Mutations in a nanobody designed against LolB

Target, the outer-membrane lipoprotein LolB from Hydrogenothermaceae: MVRILLTLIICFSINYSCSVKKQTCETNLDKIFLNEKPKNLKIKGTAYIKSTPVLFLFKQSKLKIFTPFGKKIGEFDKNLITKELSFIKELPITLEEILTAKIYKNNISKISCENGYTVLRKNNINFYIKNSKIKYIKWKNYKIEYSYNFSKVSIIKLYNKDKVLLKIYLK

Starting nanobody, numbered sequentially along the chain: EVKLVESGGGLVQPGGSLRLSCAASGSSSILLSMGWYRQTPGKQRDLVADILIDGGTDYGDSVKGRFTISRDNTKNTVYLQMNSLKPEDTAVYYCYGIGLLLTDYWGQGTQVTVSS

This is the structural model for those sequences.
Amino acid sequence: MVRILLTLIICFSINYSCSVKKQTCETNLDKIFLNEKPKNLKIKGTAYIKSTPVLFLFKQSKLKIFTPFGKKIGEFDKNLITKELSFIKELPITLEEILTAKIYKNNISKISCENGYTVLRKNNINFYIKNSKIKYIKWKNYKIEYSYNFSKVSIIKLYNKDKVLLKIYLK
Amino acid sequence: EVKLVESGGGLVQPGGSLRLSCAASGSSSILLSMGWYRQTPGKQRDLVADILIDGGTDYGDSVKGRFTISRDNTKNTVYLQMNSLKPEDTAVYYCYGIGLLLTDYWGQGTQVTVSS
């Protein structure tokens, strides 16, 4: 059923009989969606801005930031960001979506298949999906790249034009 | 390594009060967060309350206004004052902490029973 839907979307957009090359793109997207806001979501890790480490705890939709020695230096809900990272507050997705590599099902405008990735477009952001996981996100000149340990996100890298702006190691 | 030891659980009548304590012992370490989760059989552990090293608190919705968390950083001890207890508060209460290496620490749990 889902494979038929992806095929029909591609063929319908061509506006005549189509000989579409079949690609092995994943059609089951259930594992990448958040159905509702998680009540007890707790995410923690170390973030590096260039080479400077900070510790963070994410709870109740807010980040709490500490020095490596435990002094709290900030708390924000996406609004307190350095100039180099200012694009994060302009992204039309939440911090929990970014940190979990899962997204809410709203405002999806297109689903396509590109070079073995299922590409989902939501709020002008492209999400590249393989193996039931979001592998990376592209928006303007920015990229968010995910590495996984089994089923859990372990590393998040944020890029501008191939330059790493931020590295996040999740616990 | 940090060891968390709970105390203060027990049996209490509805409307009563209990005070839980949890002391962190072992090697000297800074805990970014300390708090309490509770679990009833067949369910996940739910947040009851936690408190950050700077004093910031967070409470589960079902306990707001009835429970108060506090922390003594010099003793590495967290306290949970539980007032106006209800049968629904019956659970195993687990002390929880997060160290500087972001390691999770859990206590063994203490039973709180609100008589039914």
């Amino acid at each position: 059923m889902v494979r038929i839907l992806l095929t029909l979307i591609i063929c319908f957009s061509i506006n005549y009989s189509c000989s579409v090359k079949k690609q092995t793109c994943e059609t089951n997207l259930d594992k990448i969606f958040l159905n509702e806001k998680p009540k007890n979501l707790k995410i923690k890790g170390t973030a590096y801005i260039k080479s400077t480490p900070v510790l963070f705890l994410f709870k109740q939709s807010k980040l709490k930031i500490f020095t490596p020695f435990g002094k709290k230096i900030g708390e924000f809900d996406k609004n307190l960001i350095t100039k180099e990272l200012s694009f994060i507050k302009e992204l039309p997705i939440t911090l929990e979506e970014i940190l979990t590599a899962k997204i809410y099902k709203n405002n999806i405008s297109k689903i396509s298949c590109e070079n073995g990735y299922t590409v989902l477009r939501k709020n002008n952001i492209n999400f590249y999906i393989k193996n039931s996981k979001i592998k990376y996100i592209k928006w303007k000149n920015y990229k968010i790249e995910y590495s996984y340990n089994f089923s859990k996100v372990s590393i998040i890298k944020l890029y501008n034009k191939d330059k790493v702006l931020l590295k996040i190691y999740l616990k | 390594e940090v060891k968390l030891v709970e105390s203060g659980g027990g049996l209490v009548q509805p409307g009563g009060s209990l005070r839980l304590s949890c002391a962190a012992s072992g090697s000297s370490s800074i805990l970014l967060s300390m708090g309490w989760y509770r679990q009833t059989p067949g369910k996940q552990r739910d947040l009851v309350a936690d408190i950050l090293i700077d004093g910031g608190t967070d409470y589960g919705d079902s306990v707001k206004g009835r429970f108060t968390i506090s922390r003594d950083n010099t003793k590495n001890t967290v306290y949970l004052q539980m007032n106006s207890l209800k049968p629904e508060d019956t659970a195993v209460y687990y002390c929880y902490g997060i160290g500087l290496l972001l390691t999770d620490y859990w206590g063994q749990g203490t039973q709180v029973t609100v008589s039914s």

All structures and effects on binding described here come from computation, not experiment.

(1) The first candidate, L32F/I98Q/L101F/L102F, is predicted to impair binding greatly. In the starting design, which is the initial baseline, CDR1 L32 lies against target F66 and G70, and CDR3 I98 against target K44 and L57. L101 and L102 form backbone hydrogen bonds to target K171 and K44, respectively. The candidate has no reliable pose. Three aromatic rings and a polar glutamine may fit these aliphatic sites poorly, but their effects cannot be separated.

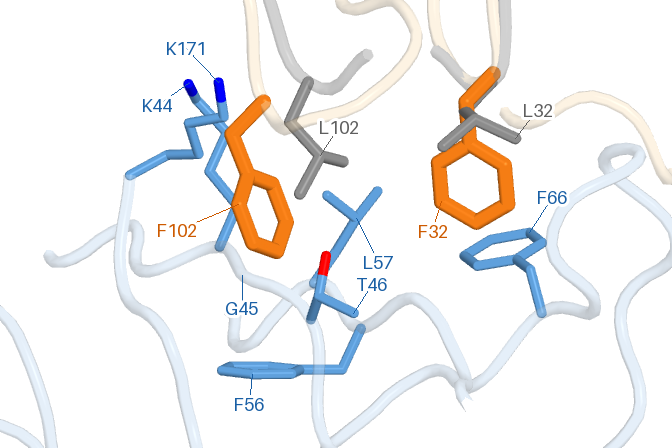
L102F and L32F on the earlier pose near target K44, L57, F66 and K171, with old side chains gray, new ones orange and target residues blue. Only one of the repeated predictions is pictured each time, with dashes for its possible hydrogen bonds; only those that persist from model to model count as bonds in the text.

(2) For L52D, the predicted result is better binding. This CDR2 leucine packs against target K64 and F66, whereas aspartate forms salt bridges with target K64 and K72. Pairing with two lysines apparently outweighs both the lost packing and the like charge of nearby target E75. The candidate becomes the baseline.

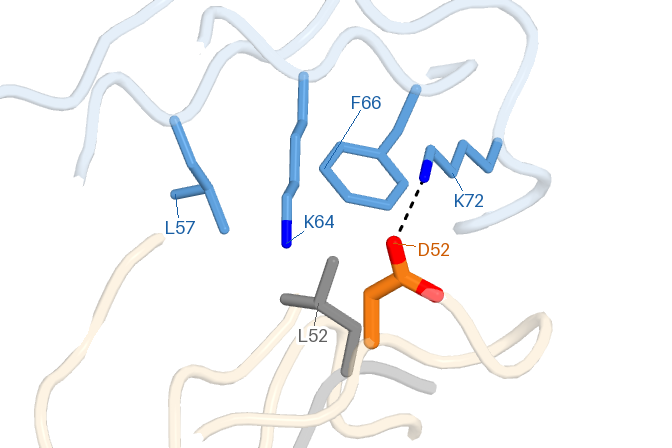
L52D with target L57, K64, F66 and K72.

(3) With G56S/T57A, the binder outperforms the baseline in the model. Both CDR2 residues originally only graze the target. S56 now hydrogen-bonds to target E75, while A57 makes no consistent contact. The added hydroxyl is a plausible source of the gain, though it is not tested alone. Both mutations are carried forward.

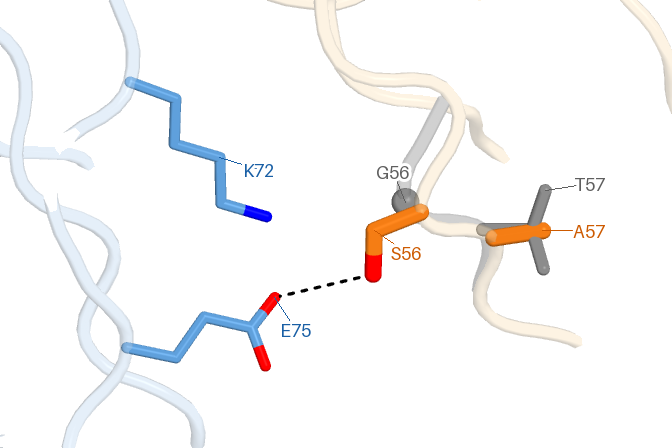
G56S and T57A with target K72 and E75.

(4) For D58N, predicted affinity falls sharply. In the baseline, CDR2 D58 forms salt bridges with target K62 and K64; the neutral asparagine only rests against target Q60. Hydrogen bonds from framework D46 and L47 to target N40 also disappear. Since the two side chains are similar in size, charge seems to be what matters, and D58 is retained.

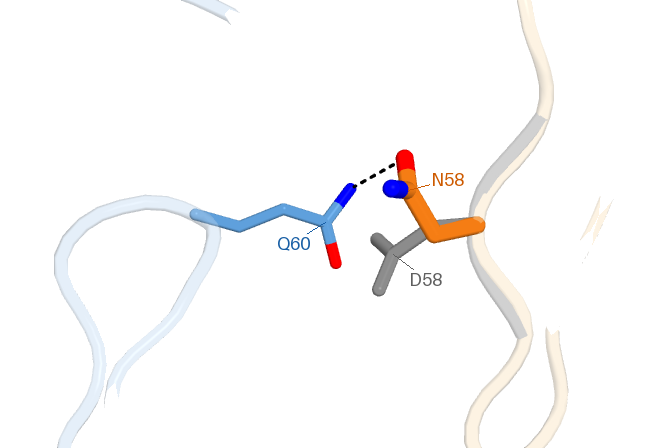
D58N with target Q60, the old binder overlaid on the new pose.

(5) Relative to the baseline, D50N/S56A/L102I/T103S is computed to strongly disfavor complex formation. It removes the charge that pairs CDR2 D50 with target K59 and K64, and the S56 hydroxyl that reaches target E75. It also alters the branching of L102, which packs against target K44, G45, L55 and K171; T103 makes little contact. No dependable pose emerges, so none of these losses can be singled out.

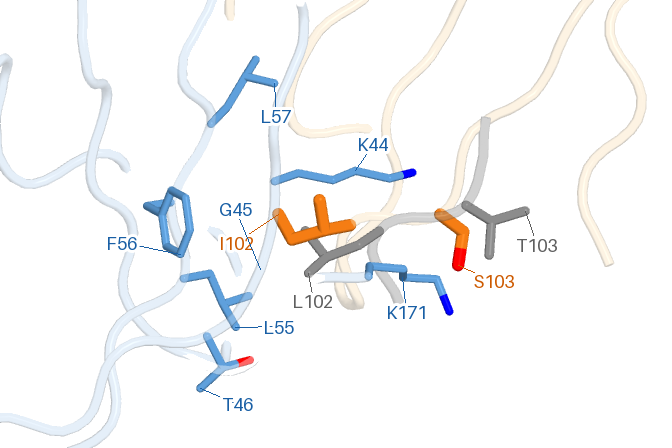
L102I and T103S with target K44, G45, L55 and K171.

(6) Modeled next is L32M/S56W/I98V/L102Y, which is expected to weaken binding severely. Tryptophan replaces the small hydrogen-bonding partner of target E75, and tyrosine enlarges the closely packed residue 102. Valine shortens the side chain against target L57, and methionine reshapes the one against target F66. Crowding is a possible cause, but the model gives no trustworthy complex in which to check it.

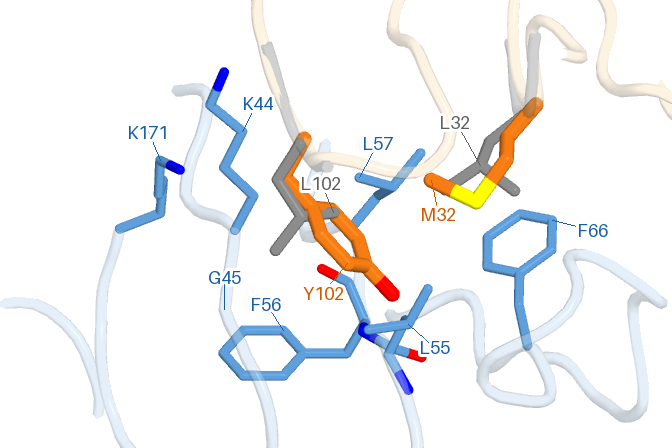
L102Y and L32M on the earlier pose, with target K44, L55, F66 and K171.

(7) For S33I/D52E/L101E/D104Y, much worse binding is expected. The mutations remove the hydrogen bond from CDR1 S33 to target K59 and the salt bridge from CDR3 D104 to target K44. They also lengthen the acidic side chain between target K64 and K72 and add a charge at position 101. The two glutamates do not appear to compensate, and the binder's placement becomes uncertain.

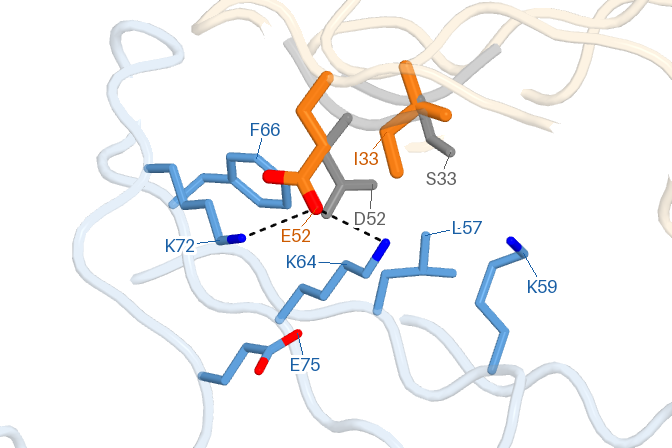
D52E and S33I with target L57, K59, K64, K72 and E75.

(8) With S33L/D54A/L101S/T103S, the modeled binder surpasses the baseline. L33 trades the hydrogen bond to target K59 for packing on target L57, while binder D58 gains a salt bridge to that lysine and I98 gains contact with target K44. A54 still touches target K72 but has no salt bridge, and the bond from framework D46 to target N40 is lost. S101 keeps the hydrogen bond to target K171, which needs only the backbone, and S103 remains peripheral. The new hydrophobic contact may drive the gain, but it is not isolated. All four mutations enter the baseline.

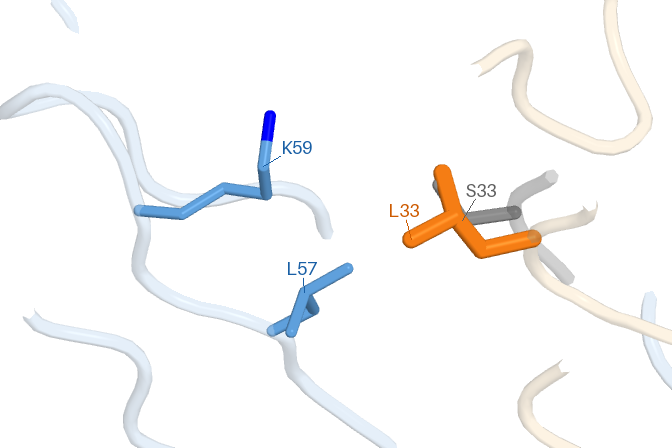
S33L with target L57 and K59.

(9) For D50V/L102H, computed affinity drops far below the baseline. Valine cannot maintain the salt bridge to target K59, and histidine puts a polar ring where leucine lies against target G45 and L55. Either change could explain why no convincing pose is found.

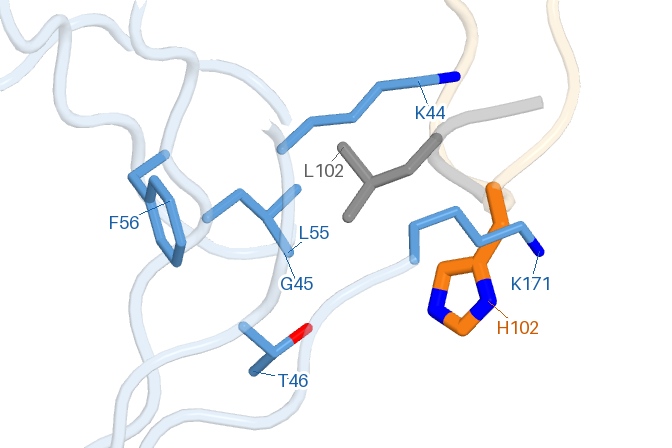
L102H on the earlier pose, with target K44, G45, L55 and K171.

(10) In the model, D50K seems to work strongly against complex formation. It replaces the acidic partner of target K59 with another positive charge, and the candidate has no well-defined pose. Repulsion may add to the loss of the salt bridge. This single mutation shows that position 50 is sensitive on its own.

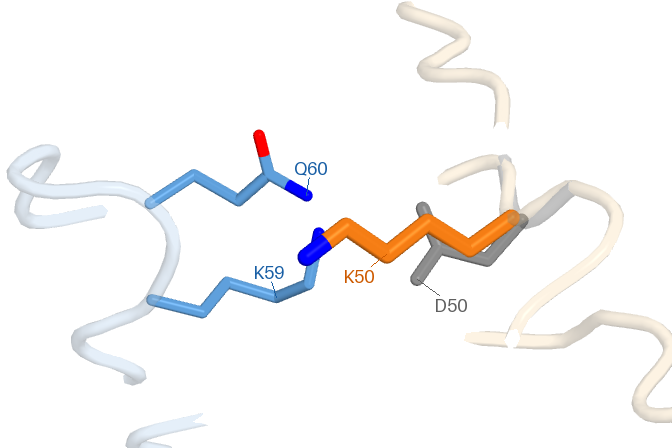
D50K on the earlier pose, with target K59 and Q60.

(11) The candidate L33S/D52L/S56G/S101L is predicted to impair binding markedly. These reversions to the starting residues remove the side chains that pack on target L57 and pair with target K64 and K72; S56 has only marginal contacts by this stage. No reliable pose remains, although the starting design has one. One possible reason is that, with A54 retained, neither position 52 nor 54 offers target K72 a negative charge.

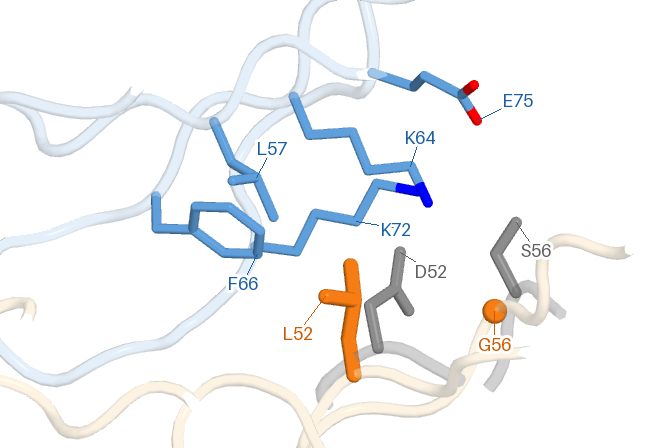
D52L and S56G with target K64, F66, K72 and E75.

(12) For D52S/L100K, the predicted outcome is far weaker binding. S52 touches target F66 but loses both lysine salt bridges, and binder I53 loses its contact with that ring. CDR3 K100 still packs on target F69, as leucine does, but brings positive charge to a lysine-rich surface. Both changes could contribute, and neither is kept.

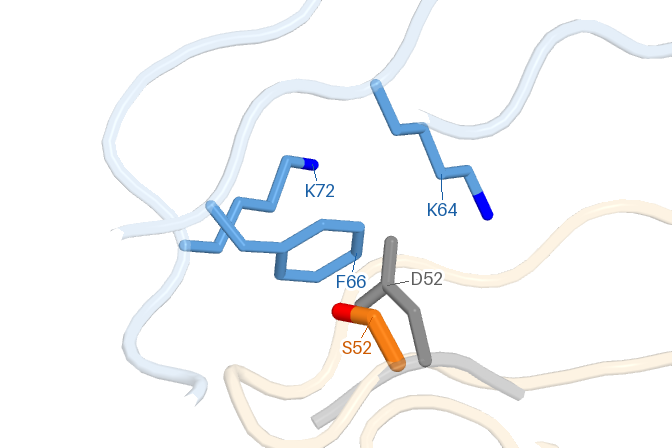
D52S with target K64, F66 and K72.

(13) With L32M/D52G/L100M/S103G, the binder is predicted to underperform the baseline by a wide margin. M32 keeps target F66 and exchanges G70 for L55, while M100 shifts from target F69 to P68. G103 makes little contact. G52 forms no salt bridges, and binder I53 and I98 lose their packing on target F66 and K44, respectively. A new hydrogen bond from framework Q44 to target N40 is apparently insufficient. The loss of D52, shared with the previous two candidates, is a likely contributor.

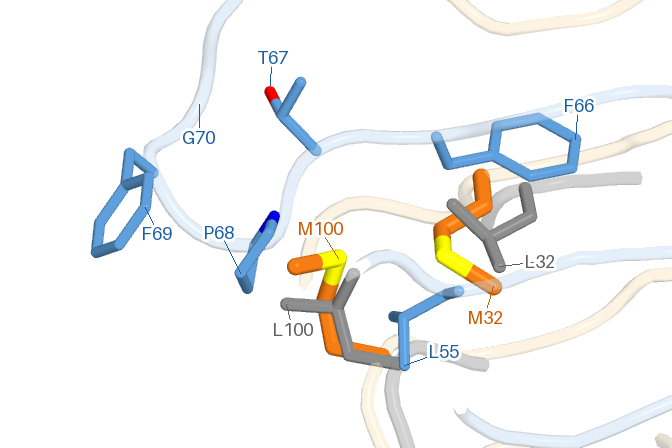
L32M and L100M with target L55, F66, P68, F69 and G70.

(14) For D50Y, predicted affinity declines steeply. Tyrosine can hydrogen-bond but cannot reproduce the salt bridge to target K59, and no credible pose is obtained. Asparagine, valine and lysine also appear only in much poorer candidates, suggesting that this position needs a negative charge, perhaps on a compact side chain.

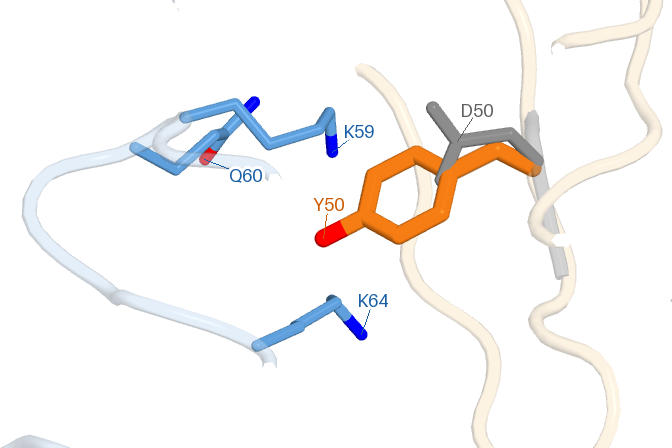
D50Y on the earlier pose, with target K59, Q60 and K64.

(15) Relative to the baseline, L100V seems to leave predicted complex formation essentially unaffected. Valine packs on target L55 instead of F69, so one hydrophobic contact apparently substitutes for another. The baseline keeps L100.

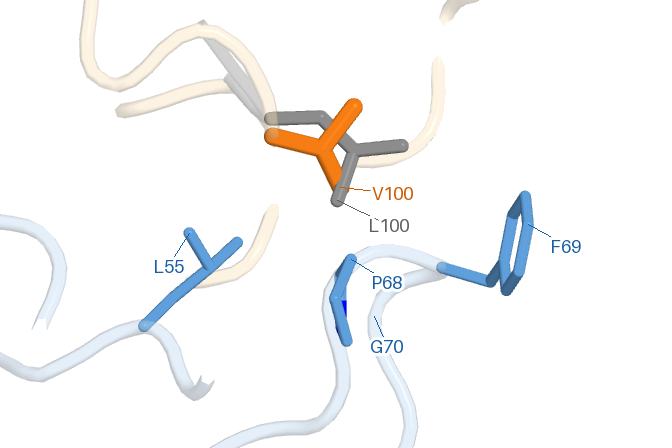
L100V with target L55, P68, F69 and G70.

The best design is candidate 8, carrying S33L/L52D/D54A/G56S/T57A/L101S/T103S. It has a confidently modeled interface and is predicted to bind far better than the starting nanobody.

Final sequence: EVKLVESGGGLVQPGGSLRLSCAASGSSSILLLMGWYRQTPGKQRDLVADIDIAGSADYGDSVKGRFTISRDNTKNTVYLQMNSLKPEDTAVYYCYGIGLSLSDYWGQGTQVTVSS

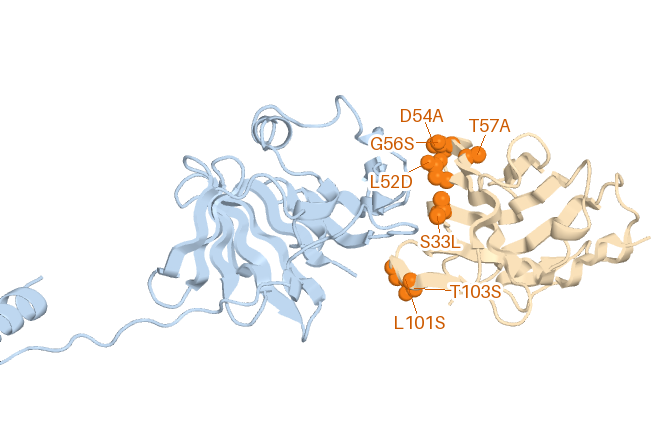
The final complex, with the target pale blue, the binder pale orange and side chains that differ from the start as orange spheres.

The predictions favor a binder that meets the lysines of LolB with well-placed aspartates. In CDR2, D50 and D58 pair with target K59, and D52 with target K64 and K72; single mutations support all three. CDR3 D104 pairs with target K44, although it is never varied alone. Around these charges, the favored design uses aliphatic side chains: L32 and I53 on target F66, L33 and I98 on target L57, and L102 on target G45 and L55. Binder Y96 adds a hydrogen bond to target K42.

Positions 101 and 102 bind target K171 and K44 through the backbone. Serine suffices at 101, and position 100 accepts leucine or valine. The predictions argue against neutralizing the aspartates at 50, 52 and 58, or reversing the charge at 50. Replacing L32, I98 or L102 also looks unfavorable, though that evidence comes only from combined mutations.